# Designing a nanobody against a YdhG-like protein

How does a nanobody hold a surface where acidic and amide side chains sit among hydrophobic ones? Covering the hydrophobic groups can pay, but polar groups taken out of water need new partners. That is the problem at this site on a YdhG-like domain-containing protein from Actinomycetota. All structures here are modeled, so every effect on binding is a prediction, not a measurement.

Target: MDPVQEYVDAVAPGHRPLFDRVNGLILEEFPQASVALSYGMPTYRVEKRRLHIGVWQHGVSIYGWGTDRDGGFSSRHPTLISGKATIRLRSTDMAAVSDEELRALIRAALSP

Starting nanobody: EVQLLESGGGEVQPGGSLRLSCAASGFTFSDSIMSWYRQAPGKQREWVSIISRGGNAGYAESVKGRFTISRDNAKNTLYLQMSSLRAEDTAVYYCARILRPWLNPKQASSADYWGQGTLVTVKP

In silico complex, binder last:
Amino acid sequence: MDPVQEYVDAVAPGHRPLFDRVNGLILEEFPQASVALSYGMPTYRVEKRRLHIGVWQHGVSIYGWGTDRDGGFSSRHPTLISGKATIRLRSTDMAAVSDEELRALIRAALSP
Amino acid sequence: EVQLLESGGGEVQPGGSLRLSCAASGFTFSDSIMSWYRQAPGKQREWVSIISRGGNAGYAESVKGRFTISRDNAKNTLYLQMSSLRAEDTAVYYCARILRPWLNPKQASSADYWGQGTLVTVKP
Repeated sequence: MDPVQEYVDAVAPGHRPLFDRVNGLILEEFPQASVALSYGMPTYRVEKRRLHIGVWQHGVSIYGWGTDRDGGFSSRHPTLISGKATIRLRSTDMAAVSDEELRALIRAALSP
Repeated sequence: EVQLLESGGGEVQPGGSLRLSCAASGFTFSDSIMSWYRQAPGKQREWVSIISRGGNAGYAESVKGRFTISRDNAKNTLYLQMSSLRAEDTAVYYCARILRPWLNPKQASSADYWGQGTLVTVKP
């Protein structure tokens, strides 16, 4: 049994569409990424870069994207930033961030 | 019936170039993530390159900078442009369709269909 598959199967139905959207965008941009659990959540690795994707109370959290490697996301969406460097997307407002902005974040975080 | 048919293999001098093609049929090619693998005599099959539906590519470290994967969705064809070829690139090259993209591409279980392969020989 693959632990990532177990995690994905357990994602609450209300958050699954947003989780699938973020997962799909990461693997579209970086099909070579390896995915394993780290800190209890899916972690996408490309060379020495990584990105963690977890489910939180109201949606999907994104973190592990090093300092200044967010493609300007924090400047454009300051209300989606939580704590020191966590992006918190809300399942009830998936349109608040476009696919192109998520792709830009993903490229900035995982490009060598 | 899913079919993947590689072509373009052959003999080449060190430093030379080859372009491999893989004709796909029996499925919606544009919806699939596709990959190249290779197997040298007496060795395990190894991952070479992968390409997403939209054309984003990844490469094994041993071929990065020398090989370019591409796709033509209108022609249902996958390509591998190989340059700066070395003796260690000698292998049978396989086209593959990826079923489980969240698995590590080095894992053969990520792919569900394979071509029969095309031989590339880099002369000493």

Numbering is sequential along each chain, with no antibody scheme. Initially, the binder's CDR2 loop meets target Glu28, Glu29, Pro31 and Gln32, where a helix runs into a loop. CDR3 reaches target Gln5, Leu27, Gln32 and the strand residues Ser34 and Val35. Each variant changes the incumbent, the best binder so far, and is compared with it.

1. Arginine 53 to lysine, glycine 54 to threonine, arginine 100 to tyrosine and glutamine 107 to serine leave computed binding about level. Binder positions 53 and 54 keep their backbone hydrogen bonds to target Glu28, and Thr54 adds a side-chain bond. However, the pose shifts, binder Pro105 leaves target Gln32, and neither new CDR3 residue finds a lasting partner. The incumbent stays.

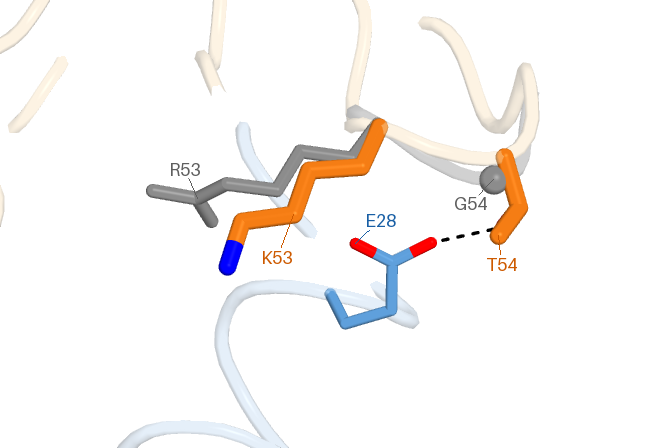
Glycine 54 to threonine and arginine 53 to lysine beside target Glu28, with old side chains gray, new ones orange and the target blue. These views use one predicted model apiece and draw its polar contacts as dashes; the description keeps to bonds found in a majority of the models.

2. With asparagine 56 to arginine and proline 101 to tryptophan, computed binding goes down. Binder Asn56 normally hydrogen-bonds to the backbone of target Glu28, while binder Pro101 rests against target Leu27. The larger replacements may not fit, but the variant cannot be placed reliably enough to tell.

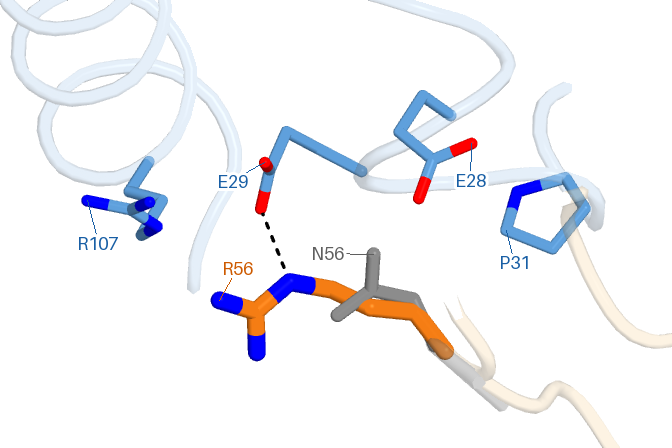
Asparagine 56 to arginine, with target Glu28, Glu29, Pro31 and Arg107.

3. Changing tryptophan 102 to leucine and proline 105 to alanine is computed to be roughly neutral. Contacts with target Gln5, Val35 and Gln32 give way to glancing ones with Asn23, Leu27 and Pro31. The binder shifts: its Ser52 loses hydrogen bonding to target Glu28 while its Ile33 gains packing there, perhaps compensating. Neither change is kept.

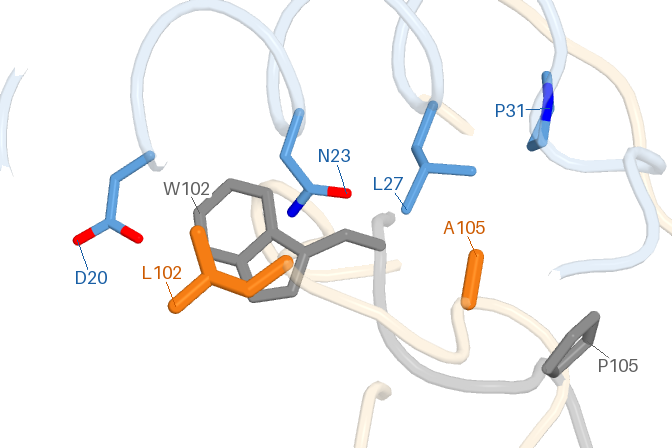
Tryptophan 102 to leucine and proline 105 to alanine near target Asp20, Asn23, Leu27 and Pro31, with the old binder overlaid on the new pose.

4. A variant combining serine 52 to tyrosine, proline 101 to serine, asparagine 104 to arginine and proline 105 to leucine ranks far lower. No dependable pose emerges. The incumbent's small Ser52 nestles against target Glu28 and Pro31, so a ring might crowd that spot, although the CDR3 changes could equally be responsible.

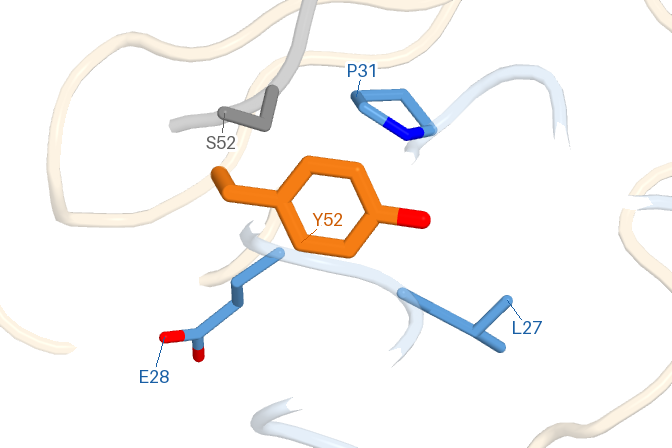
Serine 52 to tyrosine, with target Leu27, Glu28 and Pro31.

5. Asparagine 56 to serine, alone, sends computed binding sharply down. The original amide hydrogen-bonds to the target backbone at Glu28 and lies against Glu29; without it, the binder's placement is uncertain. Serine is polar too, but is probably too short to do the same job.

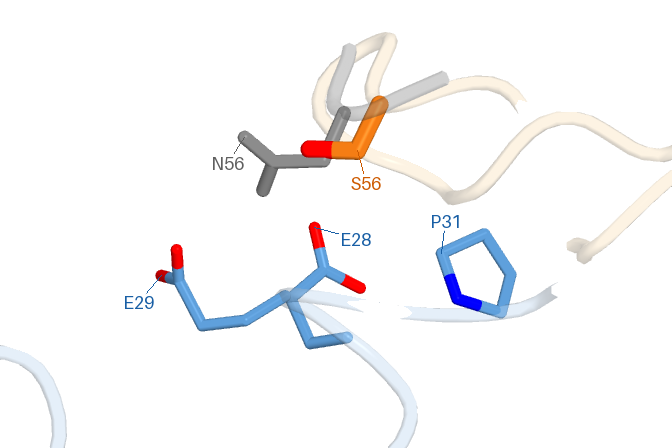
Asparagine 56 to serine, with target Glu28, Glu29 and Pro31.

6. Tryptophan 102 to valine makes little difference to computed binding and is not kept. The tryptophan hydrogen-bonds to target Gln5 and covers Val35, whereas valine only grazes target Asn23 and Leu27. The pose shifts and sheds packing at target Gln32 and Ser34. The contacts do not explain why this costs so little.

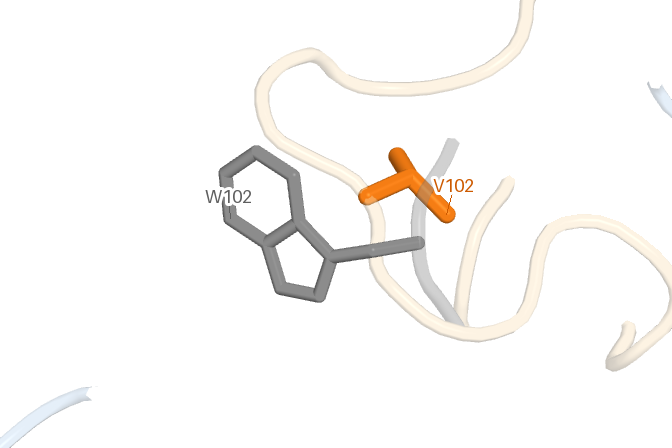
Tryptophan 102 to valine, with the old binder overlaid on the new pose.

7. Together, isoleucine 50 to tyrosine, arginine 53 to asparagine, asparagine 56 to serine and arginine 100 to asparagine are computed to be strongly unfavorable. The incumbent's Ile50 sits against target Pro31 and Gln32, but the variant has no trustworthy pose for comparison. Serine at binder position 56, damaging by itself, could account for the drop.

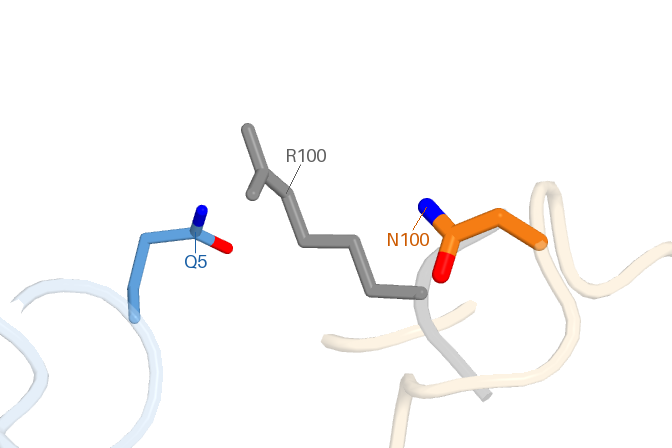
Arginine 100 to asparagine near target Gln5, with the variant overlaid on the earlier pose.

8. After changing proline 105 to isoleucine, the design ranks about the same, so the incumbent stays. Either side chain lies against target Gln32, though binder Asn104 loses its contact with target Ser34. Proline's rigid ring appears dispensable here.

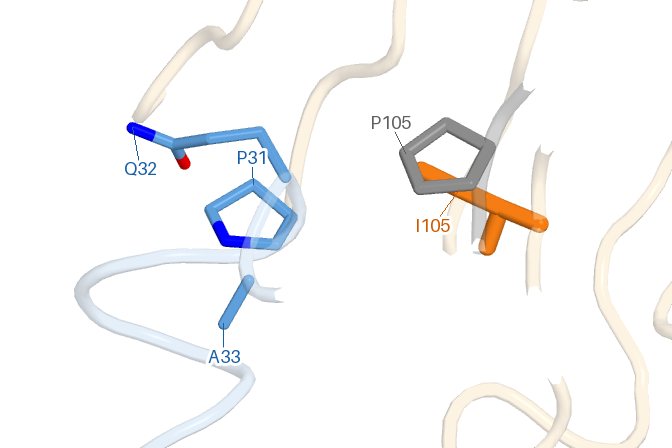
Proline 105 to isoleucine, with target Pro31, Gln32 and Ala33.

9. With proline 101 to tyrosine and leucine 103 to isoleucine, computed binding goes up, giving a new incumbent. Tyrosine trades proline's packing against target Leu27 for light contact with Asp20, Asn23 and Leu27. Binder residue 103 brushes target Val35 instead of Asp2. Elsewhere some CDR3 packing is lost, but binder Arg53 gains a salt bridge to target Glu28, so the benefit may be indirect.

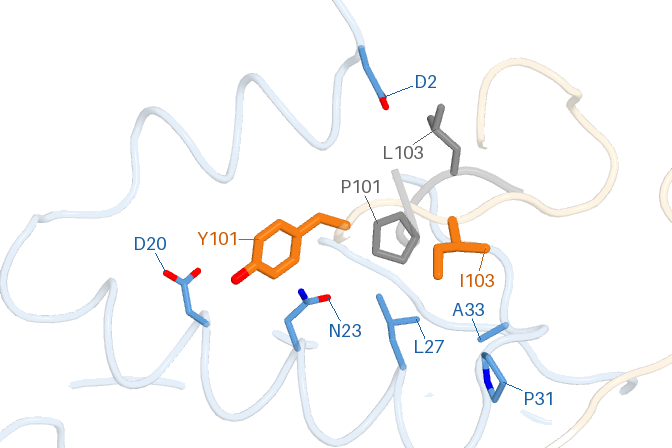
Leucine 103 to isoleucine and proline 101 to tyrosine, with target Asp2, Asp20, Asn23, Leu27, Pro31 and Ala33.

10. The variant with isoleucine 103 to leucine, proline 105 to alanine, lysine 106 to isoleucine and glutamine 107 to arginine ranks higher and becomes the incumbent. Where isoleucine only brushes the target, the restored leucine settles against its Val4 and Val35. Binder Ile106 meets target Gln32, unlike the unengaged lysine, and binder Asn104 gains a hydrogen bond to the backbone of target Val35. The alanine and arginine make only faint contact. Better seating of CDR3 is a plausible cause, with no single change isolated.

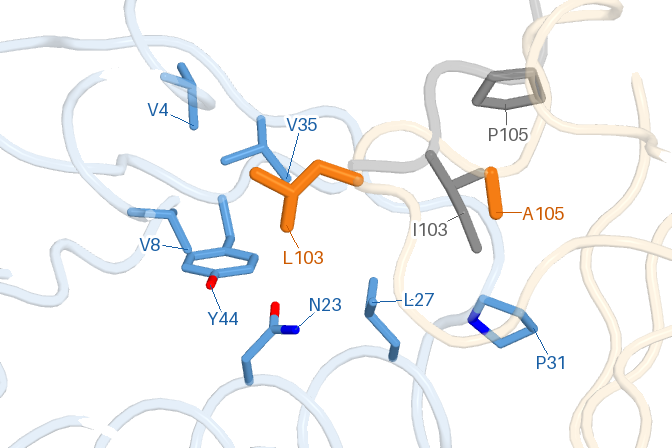
Isoleucine 103 to leucine and proline 105 to alanine, with target Val4, Val8, Asn23, Leu27, Pro31, Val35 and Tyr44.

11. Tryptophan 102 to valine is computed to be strongly favorable and is carried forward. Tryptophan by now merely skims target Leu27. With valine, the backbone here hydrogen-bonds to target Asn23, and binder Leu103 extends its packing to target Gln5 and Val8. Since the same change is neutral in variant 6, removing bulk seems to help only in the remodeled loop.

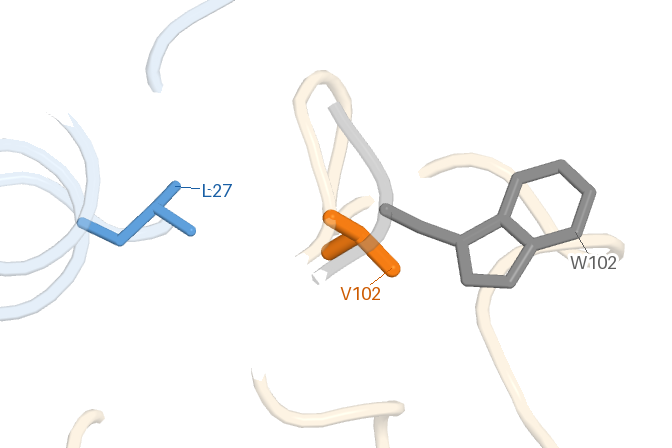
Tryptophan 102 to valine beside target Leu27.

12. When the change is alanine 105 to proline, computed binding goes down. Proline presses against target Leu27, while alanine only grazes Leu27 and Pro31, so contact alone does not explain the loss. The ring, tolerated in the starting loop, may constrain this version awkwardly.

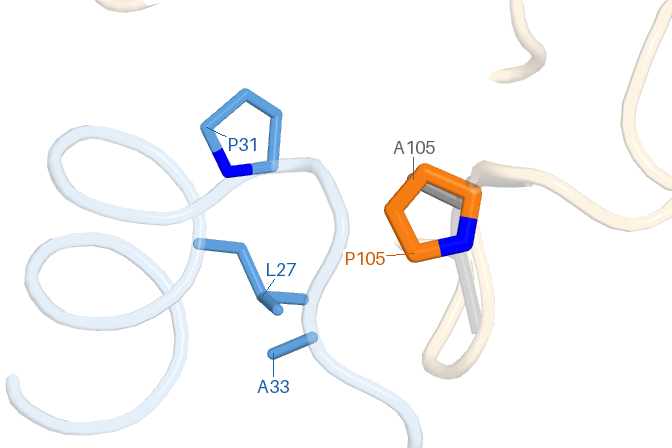
Alanine 105 to proline, with target Leu27, Pro31 and Ala33.

13. Arginine 53 to lysine with isoleucine 98 to valine ranks alongside the incumbent and is not adopted. Binder position 53 bonds to target Glu28 through its backbone, which lysine supplies equally well. Neither side chain at binder position 98 makes lasting contact with the target.

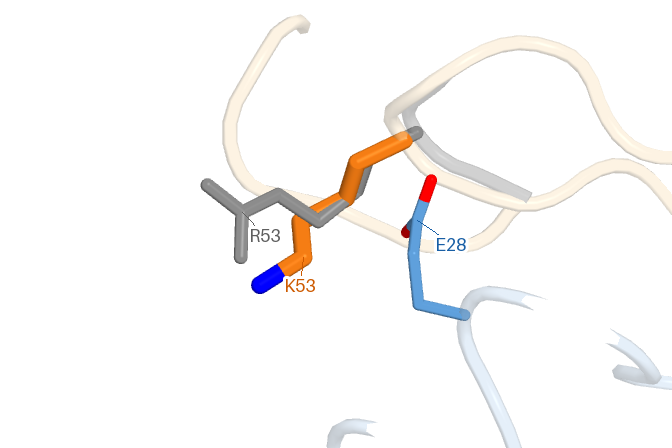
Arginine 53 to lysine beside target Glu28.

14. Leucine 103 to asparagine and asparagine 104 to tyrosine drive computed binding far down. Leucine's packing across target Val4, Gln5, Val8 and Val35 gives way to a backbone hydrogen bond to Asn23. The tyrosine covers much of that patch and bonds to target Asp2 and Gln5, but the binder shifts and its Ser52 loses hydrogen bonding to target Glu28. The new contacts apparently cannot repay those losses.

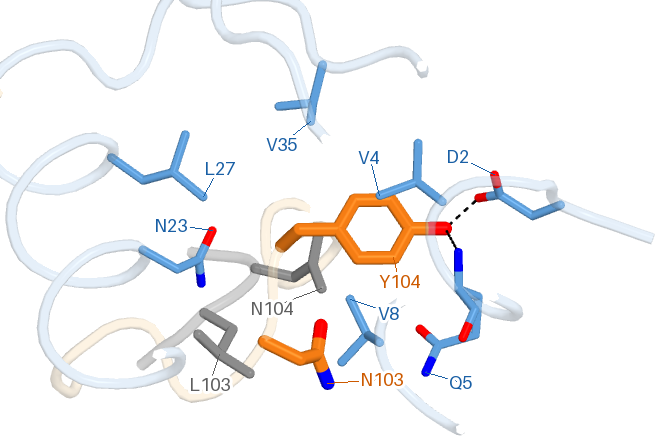
Asparagine 104 to tyrosine and leucine 103 to asparagine near target Asp2, Val4, Gln5, Val8, Asn23, Leu27 and Val35, with the old binder overlaid on the new pose.

15. With glycine 54 to lysine and asparagine 104 to isoleucine, computed binding holds roughly steady, and the incumbent remains. Lysine keeps the backbone bond to target Glu28 and adds packing, but approaches the target's positive Arg103. Isoleucine still touches target Val35 without asparagine's hydrogen bond, and binder Leu103 loses its packing there. Gains and losses may cancel.

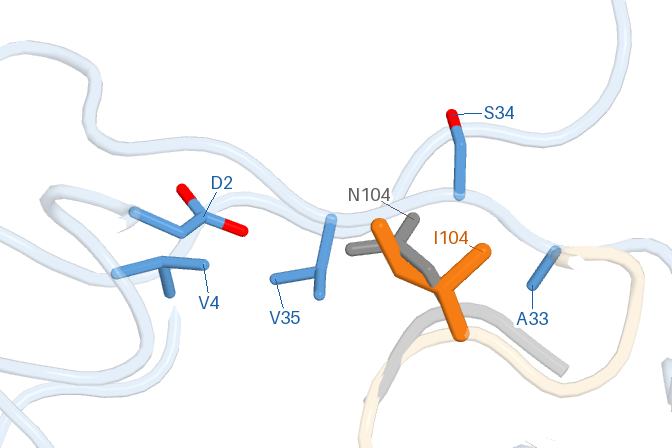
Asparagine 104 to isoleucine, with target Asp2, Val4, Ala33, Ser34 and Val35.

16. Isoleucine 33 to leucine, in CDR1, and glycine 58 to serine, in CDR2, are computed to be about neutral and are not kept. Faint contacts firm up: leucine meets target Leu27 and Pro31, and serine meets target Gln32. In an apparent trade, binder Trp47 and Ile50 lose their packing against that glutamine, and binder Lys64 loses its salt bridge to target Glu47.

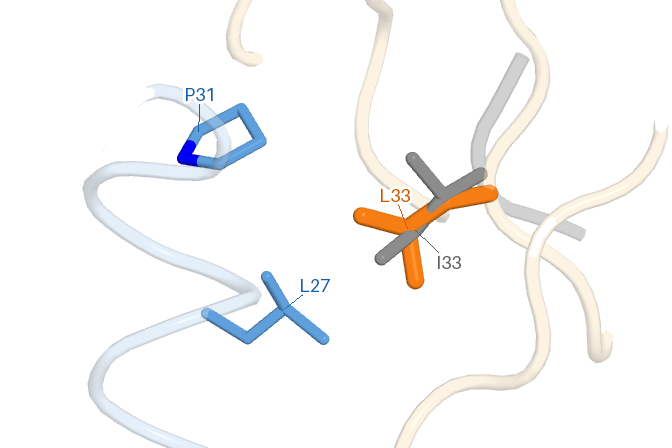
Isoleucine 33 to leucine, with target Leu27 and Pro31.

17. Pairing isoleucine 33 to aspartate with isoleucine 50 to leucine gives a design that ranks much lower. Its pose is unresolved. A negative charge near the target's hydrophobic Leu27 and acidic Glu28 is probably costly, though leucine may also fit target Pro31 and Gln32 less well than isoleucine.

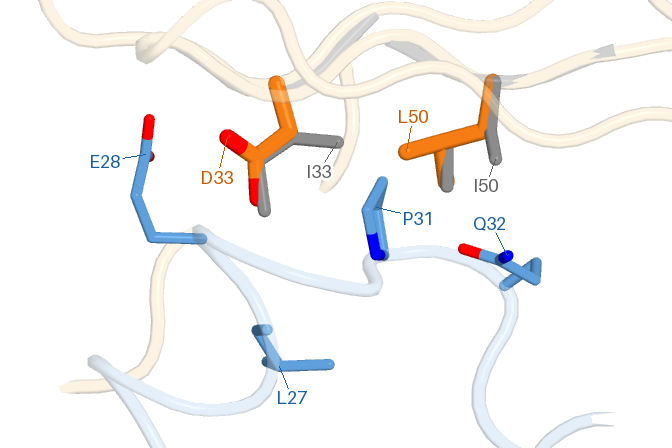
Isoleucine 50 to leucine and isoleucine 33 to aspartate near target Leu27, Glu28, Pro31 and Gln32, with the variant overlaid on the earlier pose.

18. With arginine 53 to alanine and asparagine 56 to tyrosine, computed binding goes down steeply. Alanine retains the backbone bond to target Glu28. Tyrosine lies against target Glu28 and Glu29 but lacks asparagine's hydrogen bond. That loss fits the other results at position 56, though removing a positive charge near these acids may contribute.

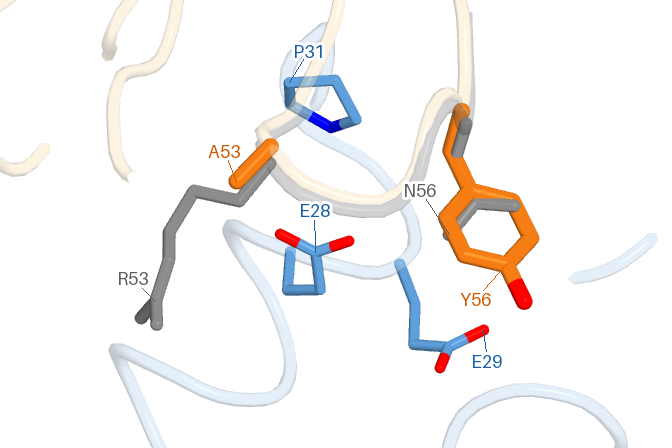
Asparagine 56 to tyrosine and arginine 53 to alanine, with target Glu28, Glu29 and Pro31.

The best design overall is variant 11, which ranks far higher than the start and has a confidently predicted interface. Its differences all lie in CDR3: Tyr101, Val102, Ala105, Ile106 and Arg107.

Final nanobody: EVQLLESGGGEVQPGGSLRLSCAASGFTFSDSIMSWYRQAPGKQREWVSIISRGGNAGYAESVKGRFTISRDNAKNTLYLQMSSLRAEDTAVYYCARILRYVLNAIRASSADYWGQGTLVTVKP

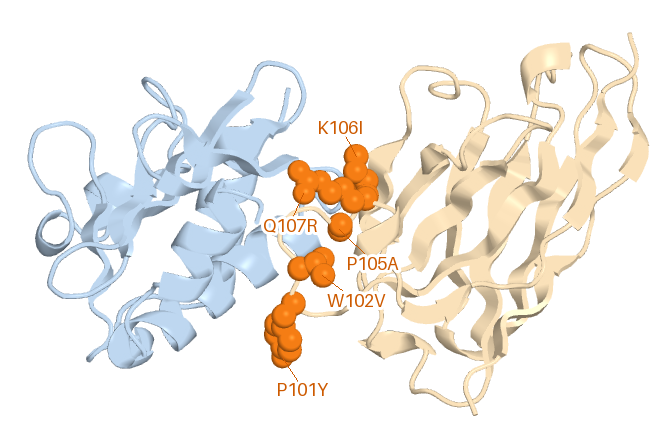
The final complex, with the target pale blue, the binder pale orange and side chains that differ from the start as orange spheres.

The predictions favor a binder whose CDR2 surrounds target Glu28 with hydrogen bonds, from Ser52, the backbone at positions 53 and 54, and especially Asn56: every variant replacing that asparagine ranks lower. Binder Trp47, Ile50 and Ile106 supply nonpolar packing at the target loop containing Pro31 and Gln32. Binder Lys64 and Arg107 pair with target Glu47 and Asp2 in the final model, though neither salt bridge is tested alone.

In CDR3, the predictions favor hydrophobic Leu103 against target Val4, Val8 and Val35, with compact Val102 and Ala105 nearby. The binder backbone at 102 bonds to target Asn23, while binder Asn104 makes an apparently replaceable bond to the target strand. Once the loop is arranged this way, the models disfavor tryptophan at 102 and proline at 105. On the weaker evidence of combined changes, they also argue against an acid at binder position 33, a bulky ring at 52 and a polar side chain at 103.